# Fitting an antibody to a Shouchella glutaredoxin domain

Exposed hydrophobic side chains favor burial, while lysines and arginines are costly to remove from water without a polar partner. This site on a glutaredoxin domain-containing protein from Shouchella sets both kinds side by side, and an antibody Fv must accommodate the mixture.

Target: MSIDVFTKYGCPPCKLLKMWLNKNGIAYNEKPLEIEKNMNEFIERKGSGYPLIVIKEADEEKVFLGNTPKLKKYLREKYTSK

Starting Fv: VH: QVQLQQSGAELVKPGASVKLSCKASGYTFTNSDMYWVKQRPGQGLEWIGEIDDVNGYKNFNEKFKSKATLTVDKSSSTAYMQLSSLTSEDSAVYYCTRISDDIYWGQGTLVTVSA VL: DIQMTQSPASLSVSVGETVTITCRASENIYGNLAWYQQKQGKSPQLLVYAADVLADGVPSRFSGSGSGTQYSLKINSLQSEDFGSYYCQHFYYHPLTFGGGTKLEIK

A model of the two together, with the target as the first chain:
């Protein structure tokens, strides 16, 4: 399972999400939109806001918009079931 | 462990300026923001603004935009807030804060504006 | 700006009681909210972040809940060290405003 987090400088929900991920030992790849490669990928995914969270597992991909309770529930279930 | 050490208490005259410091230790100034918060005696907390130490990005509460100037010195791991044109309304404790694996707070700097 | 309305402003309670403090945001903040405790003469300390995540070292008698515009901090079986002031703060968009605070006093 890989987790990509598209972020923007000064984004408060992004900061809380990263804090939560770090505290729970959940590895992720931060993709700041200020970097052209990340912005290009974000646009190709038709991203509409940030943080944008892309979770890849086997042949499946799940996308979440925002630091939300739904995202936390999903990640808790994945980490506790293992 | 992250620590935020703030400068000492200030007693200043109305109309003057003061520059407060917040020295960080236990981390490198990278991908971090320093937030500043005001607390008047017996009152609640007010968010003043933030500065990102990597790109100099700043955001302010509009109330404080003309009052406070935020800067960083990466070589000393120190953030600064200058308060200008001081009045009695500026008498308060000022905190610096930082978000990383926790939300860290400095010990506060008391500013007293007295004629 | 997002307004944070915190209630009650003050509360007199006895050790052993359970208290609930609430914050209402003027618009949806999607759980991007923290709770702080501030003891007399000290800096605020984080209790809860992201609405319901307990910070390290915080006793389990503290819990946060809520979604949308309504958030709560609950303290079960109040201890003598729990008296002080409590604040909420949102982290949705700038400015990152605080609630007005709740002073928790011993009865």

Every structure and effect on binding here comes from computation rather than measurement. Numbering is sequential along each chain; antibody residues carry VH or VL, and unprefixed residues are the target's. Each mutant is built on and compared with the template, the best design so far.

## VH D101N/VL G31D

This mutant comes out ahead in the prediction and becomes the template. VL G31 makes no steady contact, whereas the aspartate rests against P69 and forms a salt bridge with K72. VL N32 gains a hydrogen bond to the N67 backbone. VH 101 only grazes M19 either way, so the new charge pair is the likelier contributor, though neither replacement is tested alone.

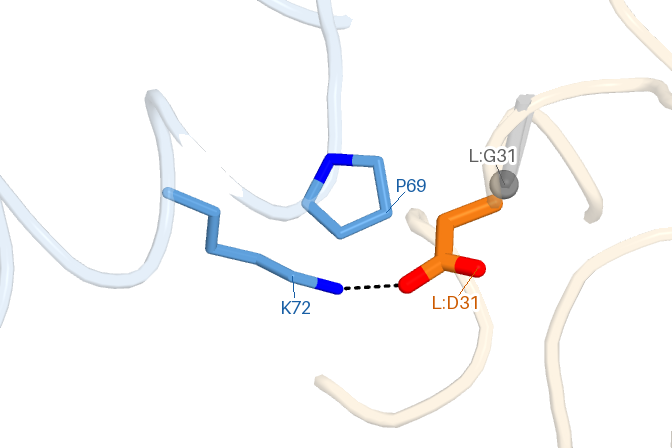
VL G31D beside P69 and K72, with the old side chain gray, the new one orange and target residues blue. These views use one predicted model apiece and draw its polar contacts as dashes; only those that persist from model to model count as bonds in the text.

## VH D33N/VL L54W

The prediction puts this pair far behind. VH D33 forms a salt bridge with K15; neutral asparagine offers only a hydrogen bond. VL 54 brushes K23 before and after. VL A50 and VL D52 also lose their bonds to K72, and VH Y57 leaves G10, suggesting a cost spread across the interface.

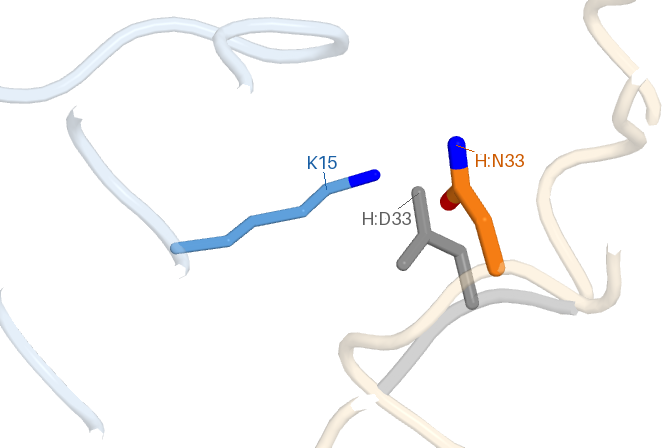
VH D33N beside target K15.

## VH E50S/VL H94V

This mutant also comes out far behind. In the template, VH E50 pairs with K15, while VL H94 touches G10 and P12 and hydrogen-bonds to the G10 backbone. Serine lacks the charge and valine the polar ring, but the mutant cannot be placed reliably, so these explanations are tentative.

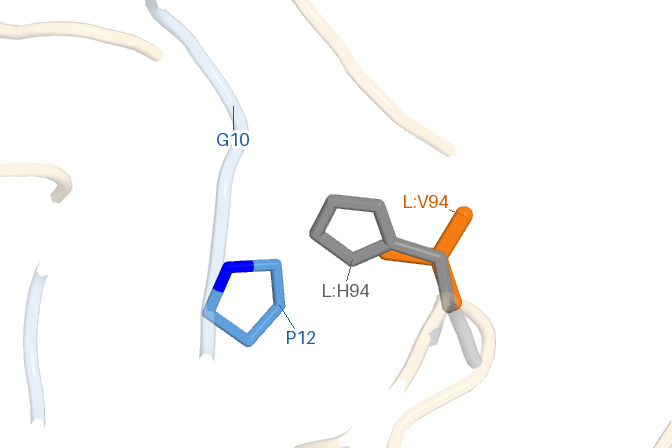
VL H94V near target G10 and P12.

## VH N101G/VL Y30L

These replacements fall far behind in the prediction. VL Y30 lies against T68, and VH N101 grazes M19. Leucine may fit less well than a flat ring, and glycine may loosen CDR-H3, but no dependable structure emerges to check either idea.

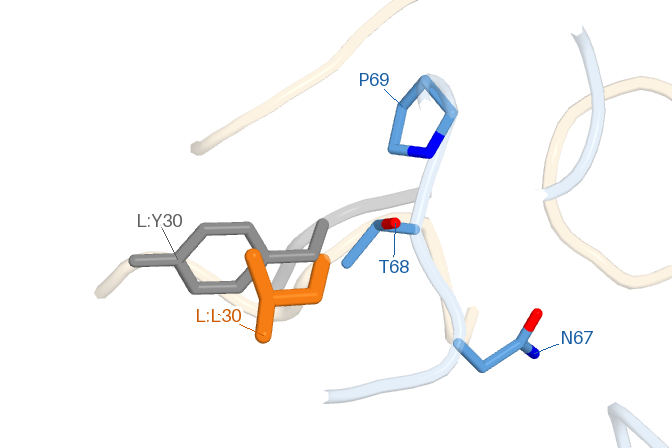
VL Y30L near target N67, T68 and P69.

## VH N55V/VL V53R

The computed result is far behind, with an uncertain binding arrangement. Beforehand, VH N55 sits against Y9 and VL V53 against W20. Valine removes a polar amide, while arginine brings bulk and positive charge toward an already basic surface; either could be responsible.

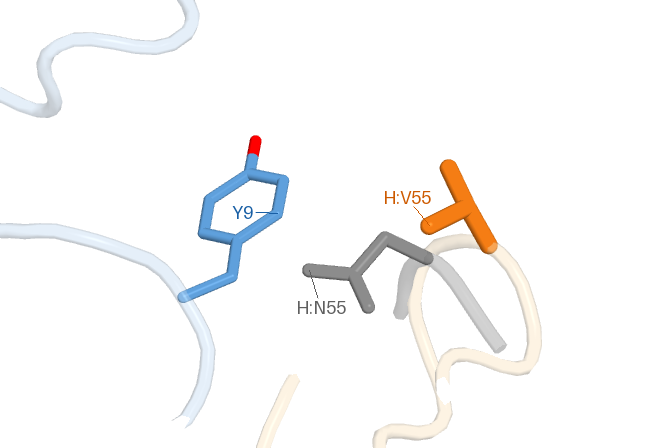
VH N55V near target Y9, with the mutant laid onto the template's pose.

## VL F91Q/VL H94P

This CDR-L3 pair lands far behind and yields no trustworthy pose. Glutamine replaces the hydrophobic ring covering L16. Proline removes the histidine contacting G10 and P12 and restricts the backbone, so the loop may lose both chemistry and shape.

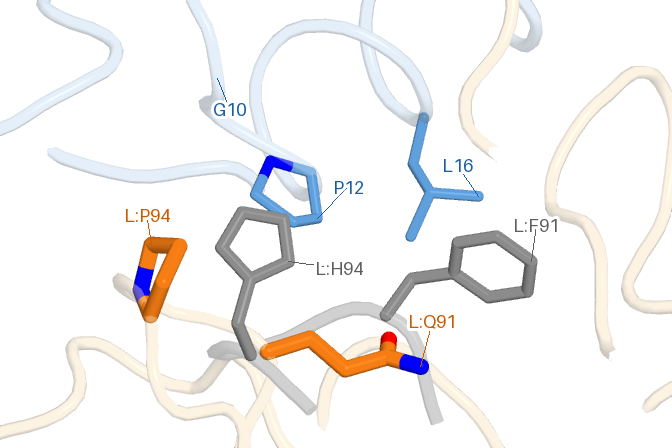
VL F91Q/VL H94P near target G10, P12 and L16.

## VH N55H/VL V53T

Here the mutant comes out ahead in the prediction, and both replacements enter the template. Histidine keeps asparagine's contact with Y9 and adds a hydrogen bond. Threonine, shaped like valine but carrying a hydroxyl, stays against W20, hydrogen-bonds to it and reaches K23. VL D31 also settles against K72. Both target aromatics have polar groups, and satisfying them without sacrificing contact plausibly helps.

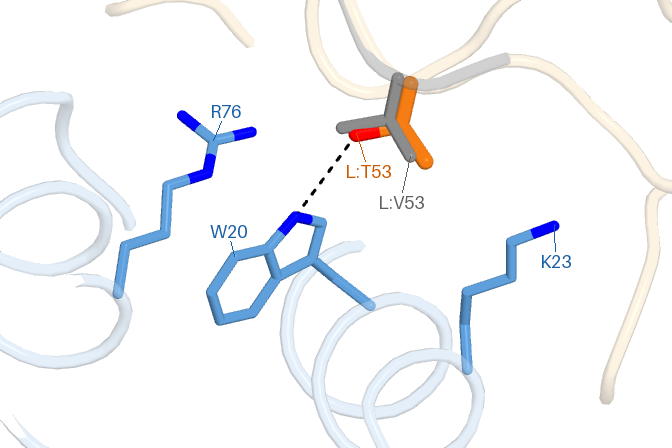
VL V53T among target W20, K23 and R76.

## VH I99Y/VL Y49D

Against the new template, this pair comes out far behind. VH 99 keeps its K15 contact and adds a hydrogen bond. At framework position VL 49, aspartate retains M19 and pairs with K23 but gives up W20. VL Y30 loses T68, and VL D31 loses K72. The new polar bonds apparently cannot repay these losses.

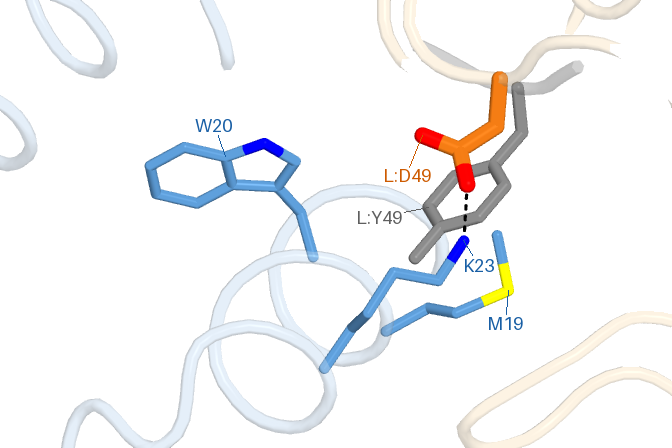
VL Y49D beside target M19, W20 and K23.

## VL Y30F/VL Y92N

The prediction is about level, so the template stays. Phenylalanine meets T68 as tyrosine does, suggesting that the hydroxyl is dispensable. VL 92 goes from skimming P12 and P13 to skimming only P13.

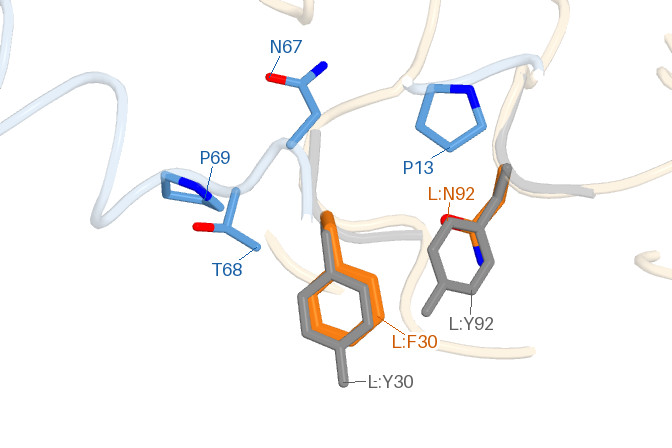
VL Y30F/VL Y92N near target P13, N67, T68 and P69.

## VH D33W/VH Y35H

This mutant finishes far behind in the prediction. Tryptophan puts a bulky, neutral ring where aspartate pairs with K15, a lysine that VH Y35 only brushes. Losing the charge is a plausible cause, although the new contacts cannot be modelled with confidence.

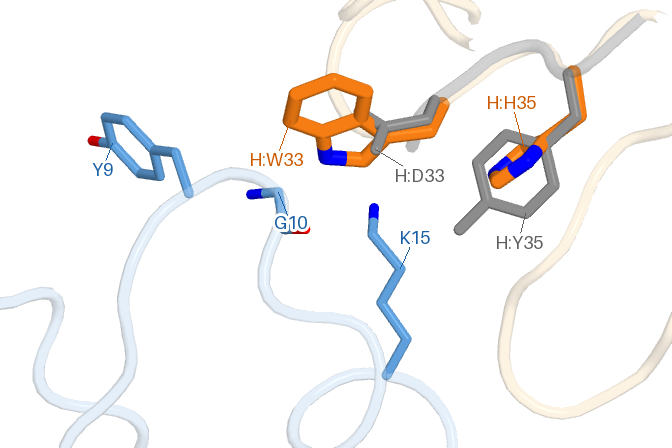
VH D33W/VH Y35H near target Y9, G10 and K15, with the mutant laid onto the template's pose.

## VH I103F/VL Y93F

The two phenylalanines come out far behind. VH 103 extends its contact from M19 to L16 as well, while VL 93 loses a faint touch on P12. VL D31 no longer nestles against K72, and VL N32 loses its bond to the N67 backbone. The added bulk may disturb the fit elsewhere.

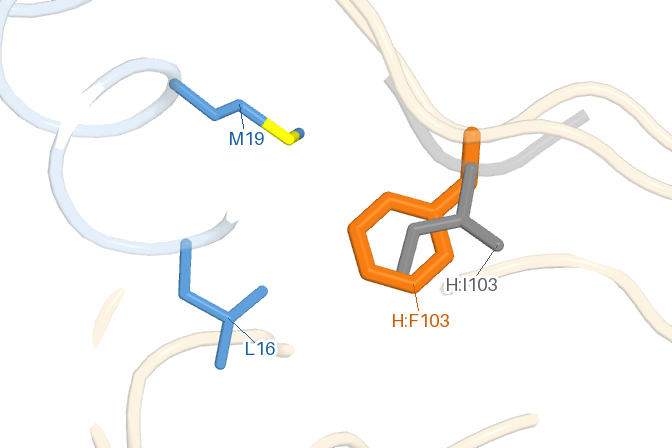
VH I103F beside target L16 and M19.

## VL Y49F/VL Y92L

The prediction places this mutant ahead, making it the template. VL Y49 covers M19 and W20; phenylalanine also contacts L16 and K23. Dropping the hydroxyl may let the ring sit better on this hydrophobic patch. VL 92 remains marginal to P12 and P13, though its contribution cannot be separated.

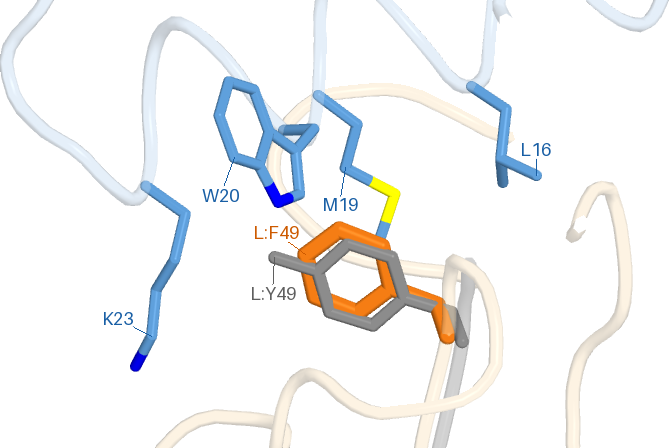
VL Y49F among target L16, M19, W20 and K23.

## VH D52F/VL F91Q

This combination comes out far behind, in a different predicted pose. VH 52, previously without steady contact, now meets K8, M39 and Y50. VL 91 leaves L16 and merely grazes P12, P13 and Y50. Both mutants containing VL F91Q fare poorly, hinting that its ring matters, but neither isolates it.

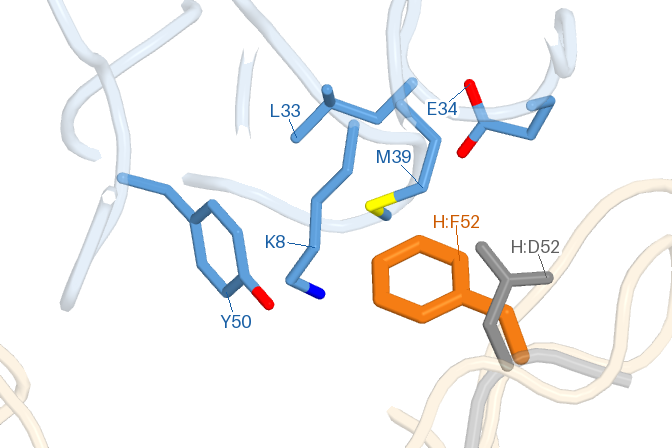
VH D52F near target K8, L33, E34, M39 and Y50, with the template laid onto the new pose.

## VH D33E/VL T53S

These replacements come out roughly even with the template and are not kept. Glutamate preserves the K15 salt bridge and hydrogen-bonds to the G10 backbone, but VH E50 loses its own bridge. Serine keeps the W20 hydrogen bond while shedding threonine's close contact with W20 and K23. Contacts also rearrange around Y9, G10 and P12, and gains seem to offset losses.

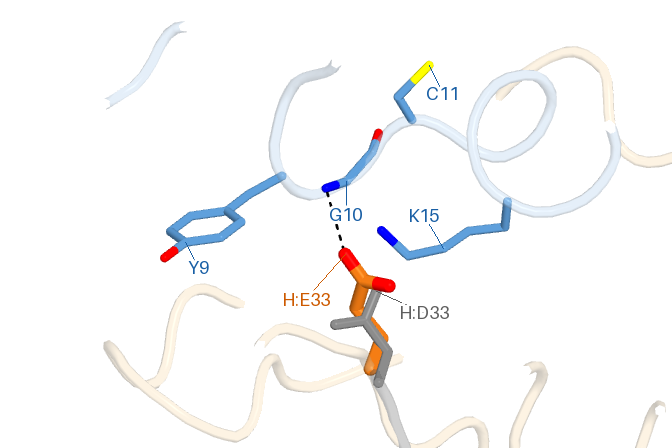
VH D33E near target Y9, G10, C11 and K15.

## VH S100L/VL D52W

In the prediction, this mutant drops far behind. VL D52 bridges to both K72 and R76, whereas tryptophan finds no steady partner. VL D31 also loses K72 and VL F49 loses L16, although VL H94 gains G10. VH 100 still only skims M19, so the lost charge pairs offer the likelier explanation.

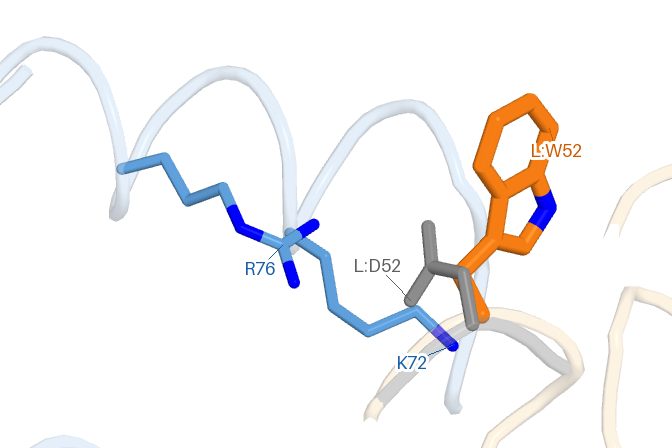
VL D52W near target K72 and R76.

## VL F49T/VL D56Y

This pair ends up far behind in the prediction. Threonine retains only M19 from the patch that phenylalanine covers. Tyrosine forfeits the salt bridge from VL D56 to K23 and makes no lasting contact. The pose shifts, separating VH E50 from K15 and VH Y57 from Y9, so the original residues may help position both chains.

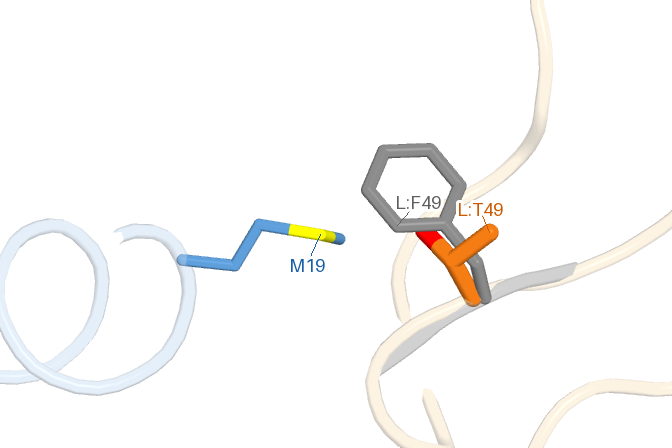
VL F49T near target M19, with the template laid onto the new pose.

## VH N55H/D101N and VL G31D/Y49F/V53T/Y92L

The best design carries these six replacements. It comes out far ahead of the starting Fv in the prediction, with a confidently modelled interface.

Final Fv: VH: QVQLQQSGAELVKPGASVKLSCKASGYTFTNSDMYWVKQRPGQGLEWIGEIDDVHGYKNFNEKFKSKATLTVDKSSSTAYMQLSSLTSEDSAVYYCTRISNDIYWGQGTLVTVSA VL: DIQMTQSPASLSVSVGETVTITCRASENIYDNLAWYQQKQGKSPQLLVFAADTLADGVPSRFSGSGSGTQYSLKINSLQSEDFGSYYCQHFLYHPLTFGGGTKLEIK

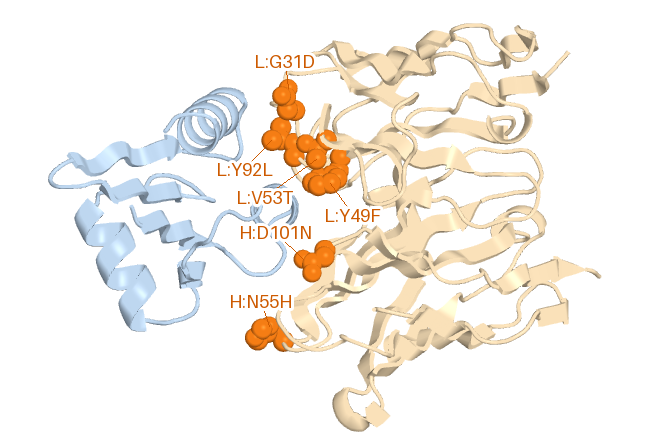
The final complex, with the target pale blue, the antibody pale orange and side chains that differ from the start as orange spheres.

## What this target wants

The predictions favor acidic partners for the target's basic residues: VH D33 and VH E50 for K15, VL D31 for K72, VL D52 for K72 and R76, and VL D56 for K23. Glutamate appears tolerable at VH 33.

Over L16, M19 and W20, they favor fitted hydrophobic side chains: phenylalanine at VL 49 and VL 91, and isoleucine at VH 103. VH H55 and VL T53 combine close contact with hydrogen bonds to Y9 and W20, respectively. An aromatic ring at VL 30 suits T68, and VL H94 stays against P12.

Because replacements come in pairs, these preferences remain inferences. The predictions argue against neutralizing paired acids, shrinking the central aromatics or adding arginine at VL 53, and against gaining a local contact at the expense of established ones elsewhere.